The target is an anti-sigma regulatory factor from Pseudonocardia, or possibly one domain of it: MVTVPVRPDPHPVGDPPDAQAWGREPAADGPLLEHRFPGEAARLAAARRELGAWAAATGLDEETVEDLLLASYEAMVNAAEHAYTDGERPVDLSAVCTAGGCVLVTVRDEGRWRPIPADPGHRGRGLAMITNLGDHAEIERGPGGTTVSLWWRR

The starting binder is a nanobody: QVQLQESGGGLVMTGGSLRLSCAVSGRISLINMFAWFRQAPGKEREFVSGMYRRTQTTYSADSVKDRFTISRDKTKNTVYLQMNSLKPEDTAVYYCAAILPDGPPGPPDEEDYYYWGQGTQVTVSS

A model of the two together, with the target as the first chain:
């Protein structure tokens, strides 16, 4: 039997988030990636490959690029699942270097609004993993879809 | 899959120093935190020191925080435990562990969230 302490905070209490660092404003003349595509497996895989090449060119180290890709791909898979009843509903992927010195990846779906599932575990596991892989995360849900925004410091 | 392999244990005199290594292989993105645990004979395994992978923020059990330092070399994928001012009560098998990102709300099952090495013996003699 393994005795462990109370699980430590994956983002320990310390400096509060720098509101300017977590801004969305693109850096002037910074690199930009924008894709809008149907949520099919081949298109998700292609988007991931292009995002990887884009992210590597931003100066992020290799470990951070892998974190970005894993979190972003999981977000894209979730977006595709939200749009499953209409396979033609798009997934929006964007990536920018922000004025605050971060890389921001945004994944949005326009999935059909539906009631919160009776199984509360449905919304938890993938999203918790996604948020732990970034330096900051914001998740917005509404009747028009879900937007996941993830930041990595450069 | 993540694999962990400790090395660097051995016999050392009271007051001495020892550096443990933990070679990490596999998918690093699956790891939220690296940690060292130890188990003395007849006792339960206890937390020693931990480091969050992304932030590199560290913390240690009160009994060792002034003497032990966890660190990581990203280029070698190796986590270290530098142990200074060793005491006989530090004698234990030391384990490297990797903690997965949290799941949904509610307490996680610890066995699902930890990868473990096989351990390395540290013996501190008077």
């Amino acid at each position: 039997m393994v005795t462990v302490p109370v699980r430590p905070d994956p983002h320990p209490v310390g400096d509060p988030p720098d509101a300017q660092a977590w801004g969305r404003e693109p850096a002037a003349d910074g690199p930009l990636l924008e894709h809008r595509f149907p949520g099919e497996a081949a298109r998700l895989a292609a988007a991931r490959r292009e995002l990887g090449a884009w992210a590597a060119a931003t100066g992020l180290d290799e470990e951070t690029v892998e974190d970005l890709l894993l979190a972003s791909y999981e977000a894209m898979v979730n977006a595709a699942e939200h749009a499953y009843t209409d396979g033609e509903r798009p997934v929006d992927l964007s990536a920018v270097c922000t004025a605050g010195g971060c890389v921001l990846v945004t994944v949005r779906d326009e999935g059909r609004w539906r009631p919160i599932p009776a199984d509360p575990g449905h919304r938890g596991r993938g999203l918790a993993m996604i948020t732990n892989l970034g330096d900051h995360a914001e998740i917005e849900r509404g009747p028009g879809g879900t937007t996941v925004s993830l930041w990595w410091r450069r | 899959q993540v694999q962990l392999q400790e090395s660097g244990g051995g016999l050392v005199m009271t007051g001495g120093s020892l550096r443990l290594s933990c070679a990490v292989s596999g998918r690093i993105s699956l790891i939220n935190m690296f940690a060292w645990f130890r188990q003395a004979p007849g006792k339960e395994r206890e937390f020693v020191s931990g480091m969050y992978r992304r932030t590199q923020t560290t913390y240690s059990a009160d009994s060792v925080k002034d003497r032990f330092t966890i660190s990581r070399d990203k280029t070698k994928n190796t986590v270290y435990l530098q142990m200074n001012s060793l005491k006989p009560e530090d004698t234990a098998v030391y384990y490297c562990a990797a903690i997965l990102p949290d799941g949904p709300p509610g307490p996680p099952d610890e066995e699902d969230y930890y990868y473990w090495g096989q351990g390395t013996q540290v013996t501190v003699s008077s």

The site on the target includes a loop from Val6 to Pro12, an acidic patch around Glu63 and Asp67, a helical stretch from Arg125 to Leu133, and Asp135 on a strand. Numbering runs sequentially along each chain. Every structure and binding effect here is computed, not measured. Each round alters the binder and is compared with the working design, the best so far.

Problem 1. Arginine 27 grazes target Leu70, arginine 53 forms salt bridges with target Glu63 and Asp67, and proline 101 packs against target Met129 and Asn132. What follows from changing arginine 27 to leucine, arginine 53 to tyrosine and proline 101 to histidine?

Solution. The variant ranks far lower, with no reliable pose. Losing the charge at 53 is a plausible cause, though the changes cannot be separated.

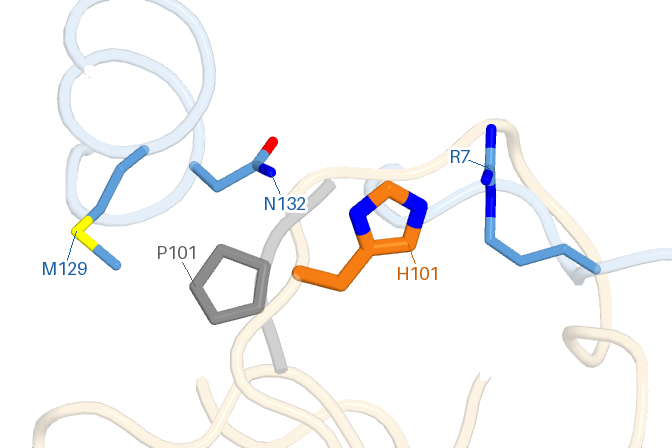
Proline 101 to histidine, overlaid on the earlier pose near target Met129 and Asn132, with the old side chain gray, the new orange and the target blue. Only one of the repeated predictions is pictured each time, with dashes for its possible hydrogen bonds; only those that persist from model to model count as bonds in the text.

Problem 2. Arginine 54 pairs with target Asp67 and Asp135 and lies against Leu133. Proline 104 brushes target Gly124, and proline 108 rests on target Arg7. How do arginine 54 to leucine, proline 104 to histidine and proline 108 to tyrosine fare?

Solution. They are predicted to impair binding severely, and no convincing complex forms. Leucine cannot pair with aspartates, which may contribute.

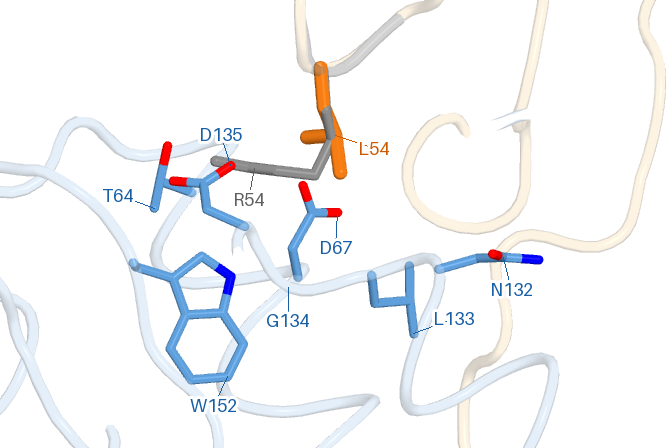
Arginine 54 to leucine, overlaid on the earlier pose near target Asp67 and Asp135.

Problem 3. Aspartate 102, in CDR3, forms a salt bridge with target Arg7. What does aspartate 102 to tryptophan do?

Solution. It is computed to be unfavorable. The binder shifts and the tryptophan lies against target Arg125 and Met129, apparently a poor exchange for a charge pair.

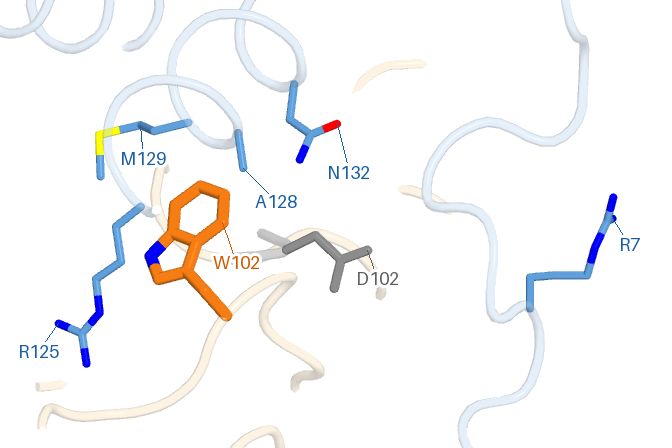
Aspartate 102 to tryptophan, with target Arg7, Arg125 and Met129.

Problem 4. Threonine 55 and glutamine 56 make no lasting target contact, and glycine 103 skims target Ala128. What about threonine 55 to serine, glutamine 56 to glycine and glycine 103 to phenylalanine?

Solution. This variant ranks far higher and becomes the working design. Positions 55 and 56 still make no steady contact, while the Phe103 backbone hydrogen-bonds to target Asn132.

As the pose moves, binder Ile28, Asn32 and Arg54 gain contacts with target Glu63, Asn132 and Thr64, respectively. Binder Ser29 loses its hydrogen bond to target Asp67, Lys74 its salt bridge to target Glu63, and Pro101 its packing on target Asn132. The new seating may explain the gain, but no single change can be credited.

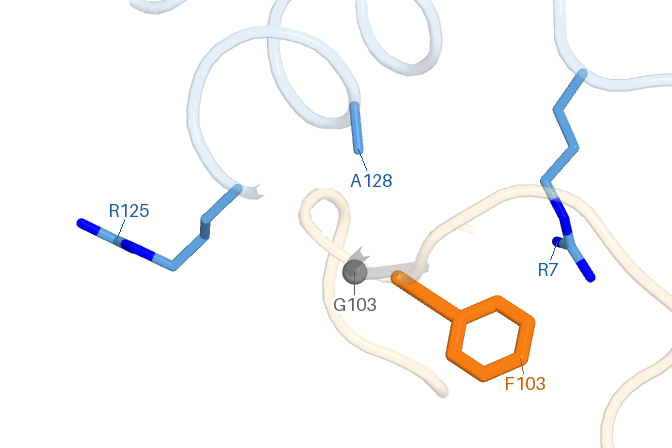
Glycine 103 to phenylalanine, with target Arg125 and Ala128.

Problem 5. Arginine 53 pairs with target Glu63 and Asp67, aspartate 102 now pairs with target Arg125 and touches Met129, and phenylalanine 103 bonds to target Asn132. What comes of arginine 53 to lysine, aspartate 102 to glutamate and phenylalanine 103 to isoleucine?

Solution. The set is computed to be strongly unfavorable. In a shifted pose, Lys53 pairs only with Asp67, Glu102 merely packs on Arg125, and the backbone bonds from 101 and 103 to Asn132 vanish. Binder Phe37 picks up target Pro5. Preserving charge seems insufficient when side-chain shapes differ.

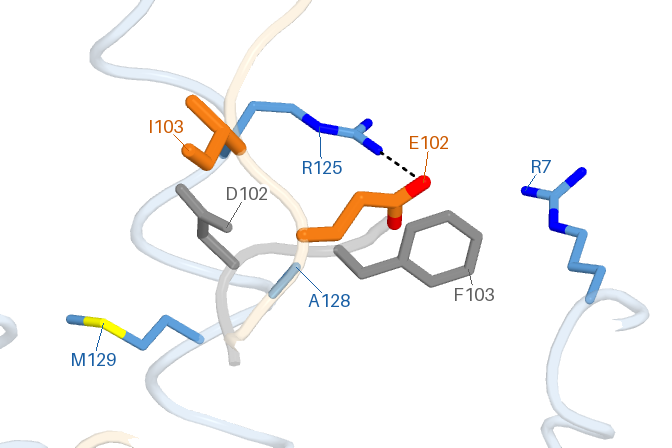
Aspartate 102 to glutamate and phenylalanine 103 to isoleucine, with target Arg125 and Met129.

Problem 6. Arginine 54 engages target Thr64, Asp67, Leu133 and Asp135, tyrosine 59 rests on target Pro10, and proline 105 has no steady partner. Where do arginine 54 to methionine, tyrosine 59 to arginine and proline 105 to alanine rank?

Solution. Far lower, without a trustworthy pose. Methionine is long but uncharged, so lost salt bridges are one likely factor.

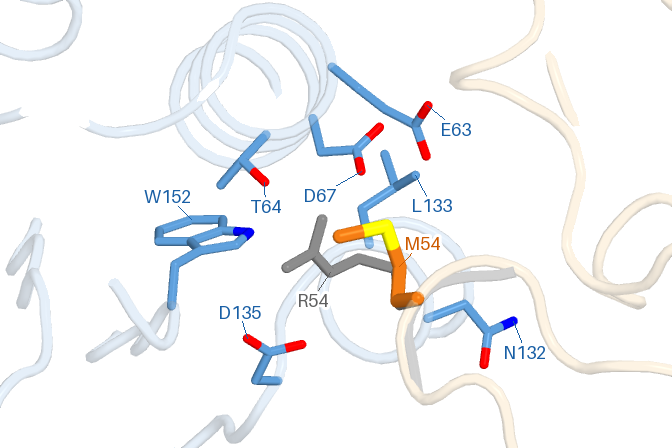
Arginine 54 to methionine, overlaid on the earlier pose near target Asp67 and Asp135.

Problem 7. Proline 101 packs on target Met129 and Leu133, and its backbone bonds to Asn132. What is the effect of proline 101 to alanine?

Solution. It is predicted to improve binding and is carried into the working design. Alanine keeps the Asn132 and Leu133 contacts but gives up Met129, and binder Ser29 regains its bond to target Asp67. A small, less constrained residue may let the binder settle more comfortably.

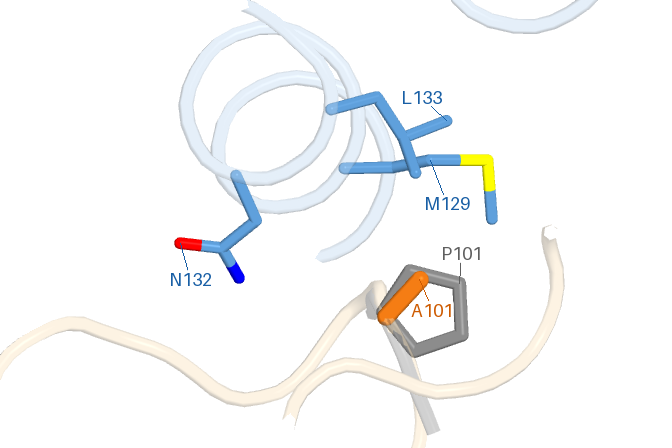
Proline 101 to alanine, with target Met129, Asn132 and Leu133.

Problem 8. Tyrosine 59 now lies against target Pro8. How does tyrosine 59 to leucine compare?

Solution. It ranks lower. The pose moves, and leucine touches target Val6 and Arg7 instead. A flat aromatic ring probably suits the proline better than a branched chain does.

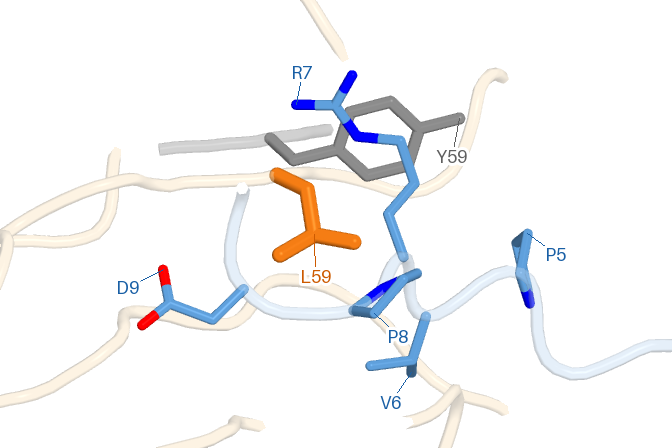
Tyrosine 59 to leucine, with target Val6, Arg7 and Pro8.

Problem 9. Serine 29 bonds to target Asp67, and tyrosine 59 touches target Pro8. Tyrosine 52 bonds to the backbone of target Asp9 and packs on His11 and Pro12. What happens with serine 29 to lysine, tyrosine 52 to phenylalanine and tyrosine 59 to proline?

Solution. Predicted binding is badly impaired, and the pose is uncertain. The loss of hydroxyls at 29 and 52, or of the aromatic ring at 59, could be responsible.

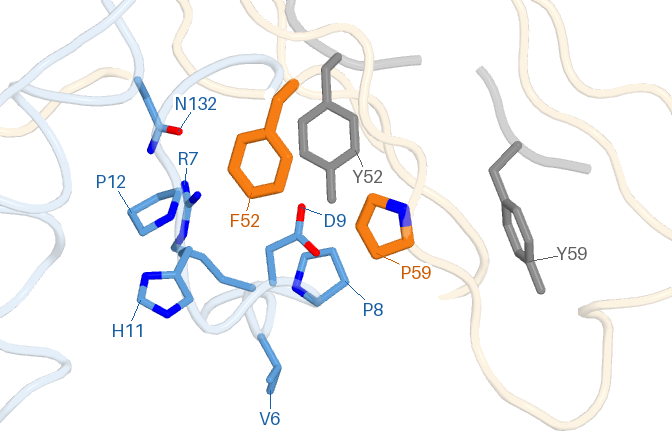
Tyrosine 52 to phenylalanine and tyrosine 59 to proline, with target Pro8, Asp9 and His11.

Problem 10. Serine 29 bonds to target Asp67, arginine 54 bridges target Asp67 and Asp135, and proline 108 sits on target Pro8. How do serine 29 to histidine, arginine 54 to glutamine and proline 108 to arginine perform?

Solution. They rank far lower and yield no dependable pose. Glutamine is polar but neutral, a possible cause among several.

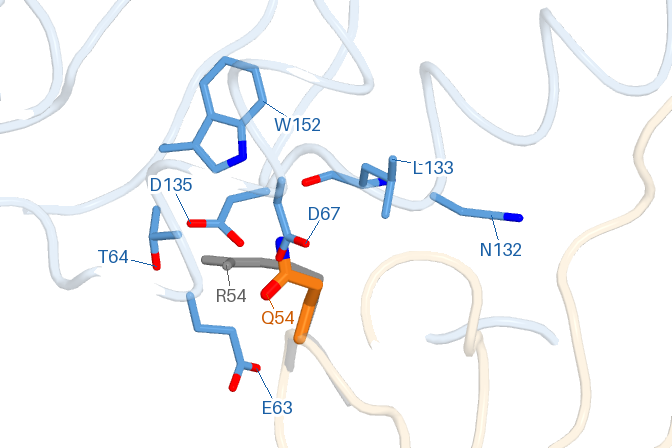
Arginine 54 to glutamine, overlaid on the earlier pose near target Asp67 and Asp135.

Problem 11. Arginine 54 reaches target Thr64, Asp67, Leu133 and Asp135. What does arginine 54 to asparagine do alone?

Solution. It is computed to be highly unfavorable. Asparagine manages only a hydrogen bond to Asp135, the pose slides, and binder Ala101 leaves Leu133. This isolated change suggests that spanning the aspartates takes both length and positive charge.

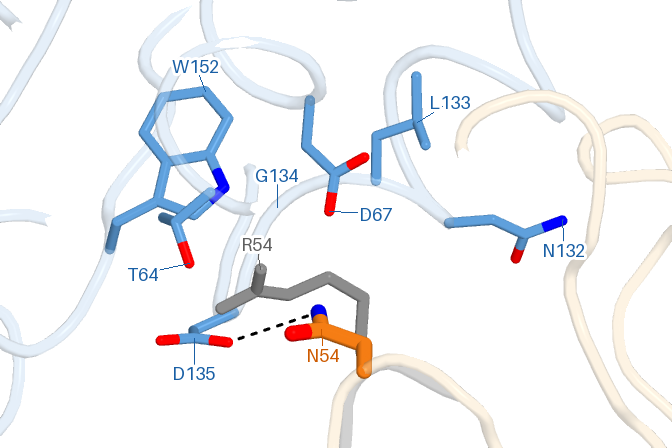
Arginine 54 to asparagine, with target Thr64, Asp67 and Asp135.

Problem 12. Glycine 106 has no steady target contact. Does glycine 106 to proline matter?

Solution. The variant ranks lower. Proline finds no partner either, so its contacts offer no explanation. The pose shifts, perhaps because proline restricts the loop's backbone.

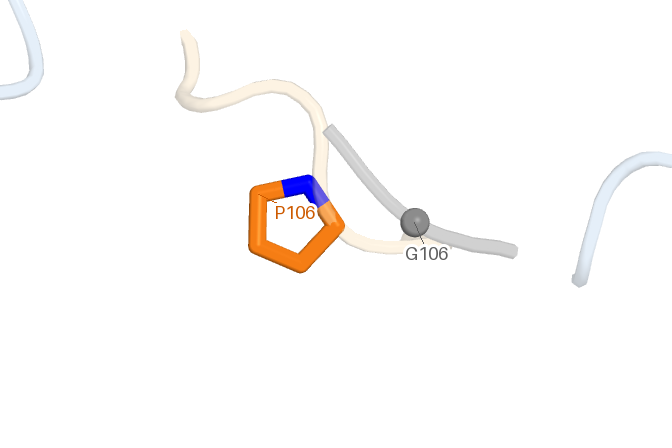
Glycine 106 to proline, with no target residue near enough to draw.

Problem 13. Phenylalanine 103 bonds to target Asn132, proline 108 touches target Pro8, and aspartate 109 pairs with target Arg7. What results from phenylalanine 103 to tyrosine, proline 108 to threonine and aspartate 109 to tyrosine?

Solution. The ranking is about level, so the working design stays. Tyr103 keeps the backbone bond, Thr108 bonds backbone to backbone with Arg7, and Tyr109 packs on target Pro5. New contacts may offset those lost.

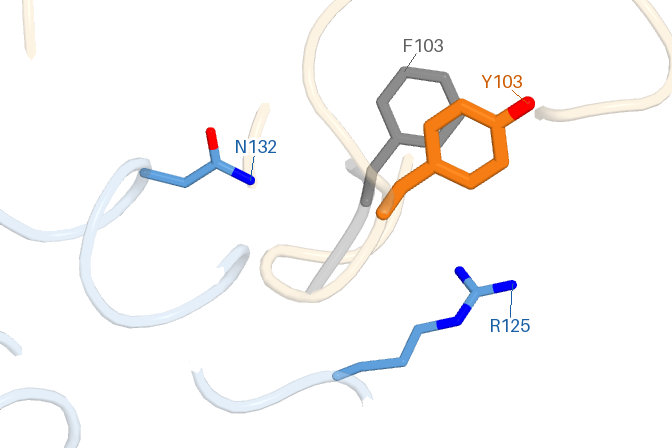
Phenylalanine 103 to tyrosine, with target Arg125 and Asn132.

Problem 14. Tyrosine 52 holds target Asp9, His11 and Pro12, arginine 53 pairs with target Glu63 and Asp67, and threonine 57 has no regular contact. What about tyrosine 52 to isoleucine, arginine 53 to glutamine and threonine 57 to phenylalanine?

Solution. Together they are predicted to impair binding greatly, leaving no credible pose. The grips on the loop and the acidic patch probably both suffer.

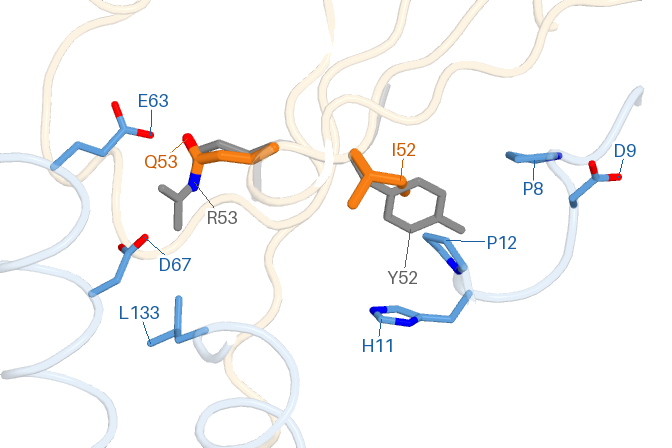
Tyrosine 52 to isoleucine and arginine 53 to glutamine, overlaid on the earlier pose near target Asp9, Glu63 and Asp67.

Problem 15. Tyrosine 59 rests on target Pro8. How does tyrosine 59 to phenylalanine fare?

Solution. It is computed to be roughly neutral and is not adopted. Phenylalanine packs on target Arg7 and Pro8, suggesting that the ring matters more than the hydroxyl.

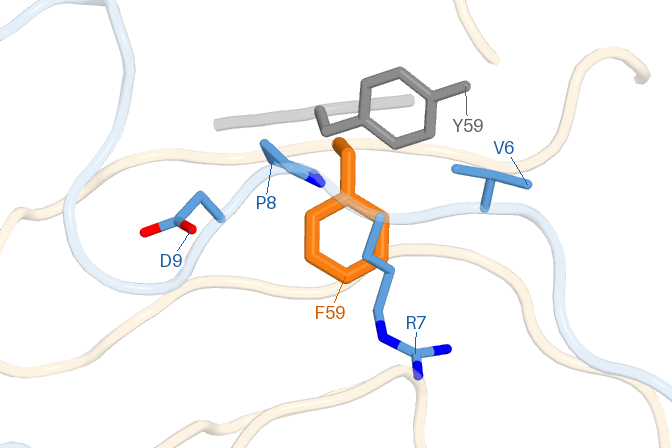
Tyrosine 59 to phenylalanine, with target Arg7 and Pro8.

Problem 16. Arginine 54 bridges target Asp67 and Asp135, tyrosine 59 packs on target Pro8, and tyrosine 113 grazes that proline. What follows from arginine 54 to serine, tyrosine 59 to glycine and tyrosine 113 to asparagine?

Solution. The variant ranks far lower, and its placement is unreliable. This fits the apparent need for arginine at 54 and an aromatic ring at 59.

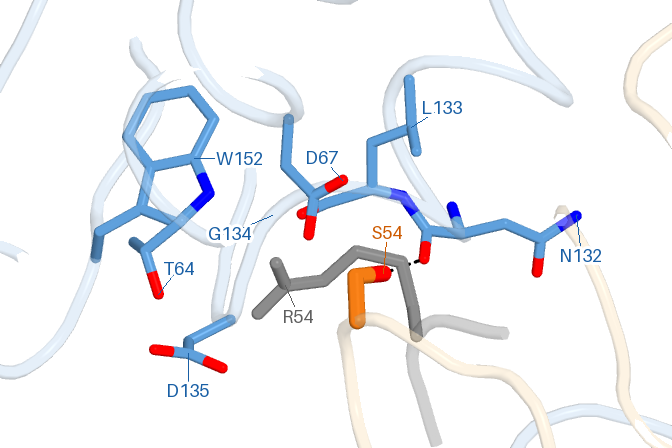
Arginine 54 to serine, with target Asp67, Leu133 and Asp135.

Problem 17. Isoleucine 28 leans on target Glu63. What does isoleucine 28 to glutamine do?

Solution. Predicted binding is essentially unchanged, and isoleucine stays. Glutamine packs on Glu63 too, so this contact seems not to need a hydrophobic residue.

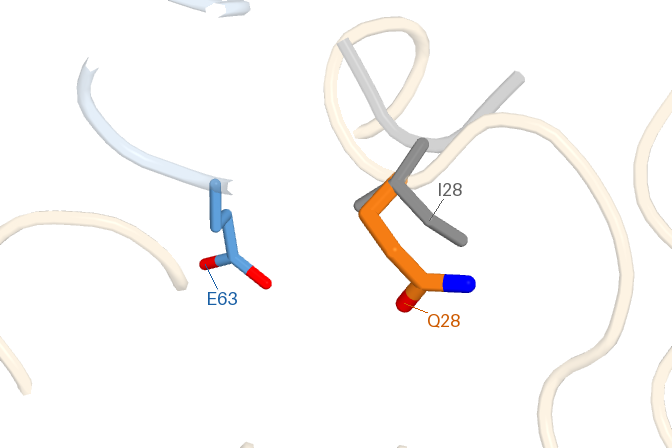
Isoleucine 28 to glutamine, with target Glu63.

Problem 18. Proline 104 lightly touches target Ala128. Where does proline 104 to asparagine rank?

Solution. It ranks lower. The pose shifts, and asparagine only brushes target Gly124 and Ala128. Such faint contacts explain little, though proline may help shape the loop.

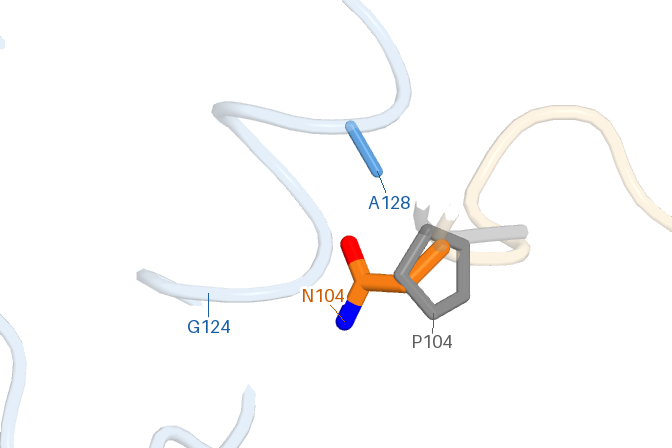
Proline 104 to asparagine, with target Gly124 and Ala128.

The best design comes from round 7 and ranks far above the start, with a confidently predicted interface. It carries threonine 55 to serine, glutamine 56 to glycine, proline 101 to alanine and glycine 103 to phenylalanine.

Its sequence is: QVQLQESGGGLVMTGGSLRLSCAVSGRISLINMFAWFRQAPGKEREFVSGMYRRSGTTYSADSVKDRFTISRDKTKNTVYLQMNSLKPEDTAVYYCAAILADFPPGPPDEEDYYYWGQGTQVTVSS

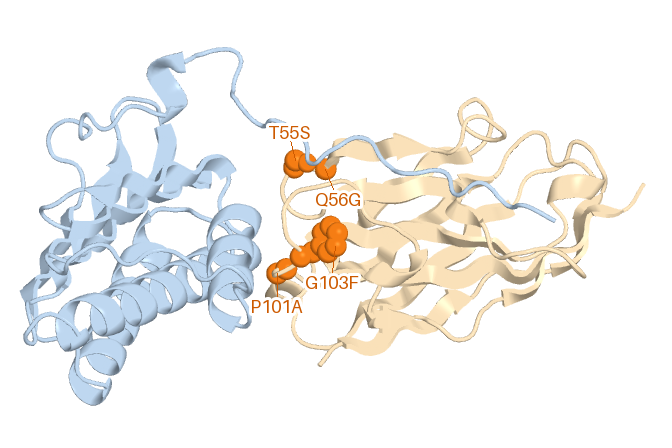
The final complex, with the target pale blue, the binder pale orange and the changed side chains as orange spheres.

Against this target, the predictions favor positive charge facing the acidic patch. The clearest case is binder Arg54, spanning target Asp67 and Asp135. Binder Arg53 appears to matter too, though it is never changed alone, and framework Arg72 and Lys74 pair with target Glu63 and Asp61. Along the target's Val6 to Pro12 loop, the predictions favor an aromatic ring at binder position 59 and are consistent with keeping Tyr52.

In CDR3, they favor alanine at 101 and tolerate phenylalanine or tyrosine at 103, with both positions bonding through their backbones to target Asn132. Binder Asp102 supplies a negative charge for target Arg125. The changes to avoid are neutral residues at 54, leucine at 59, tryptophan at 102, and replacements of Pro104 or Gly106, which may shape the loop while hardly touching the target.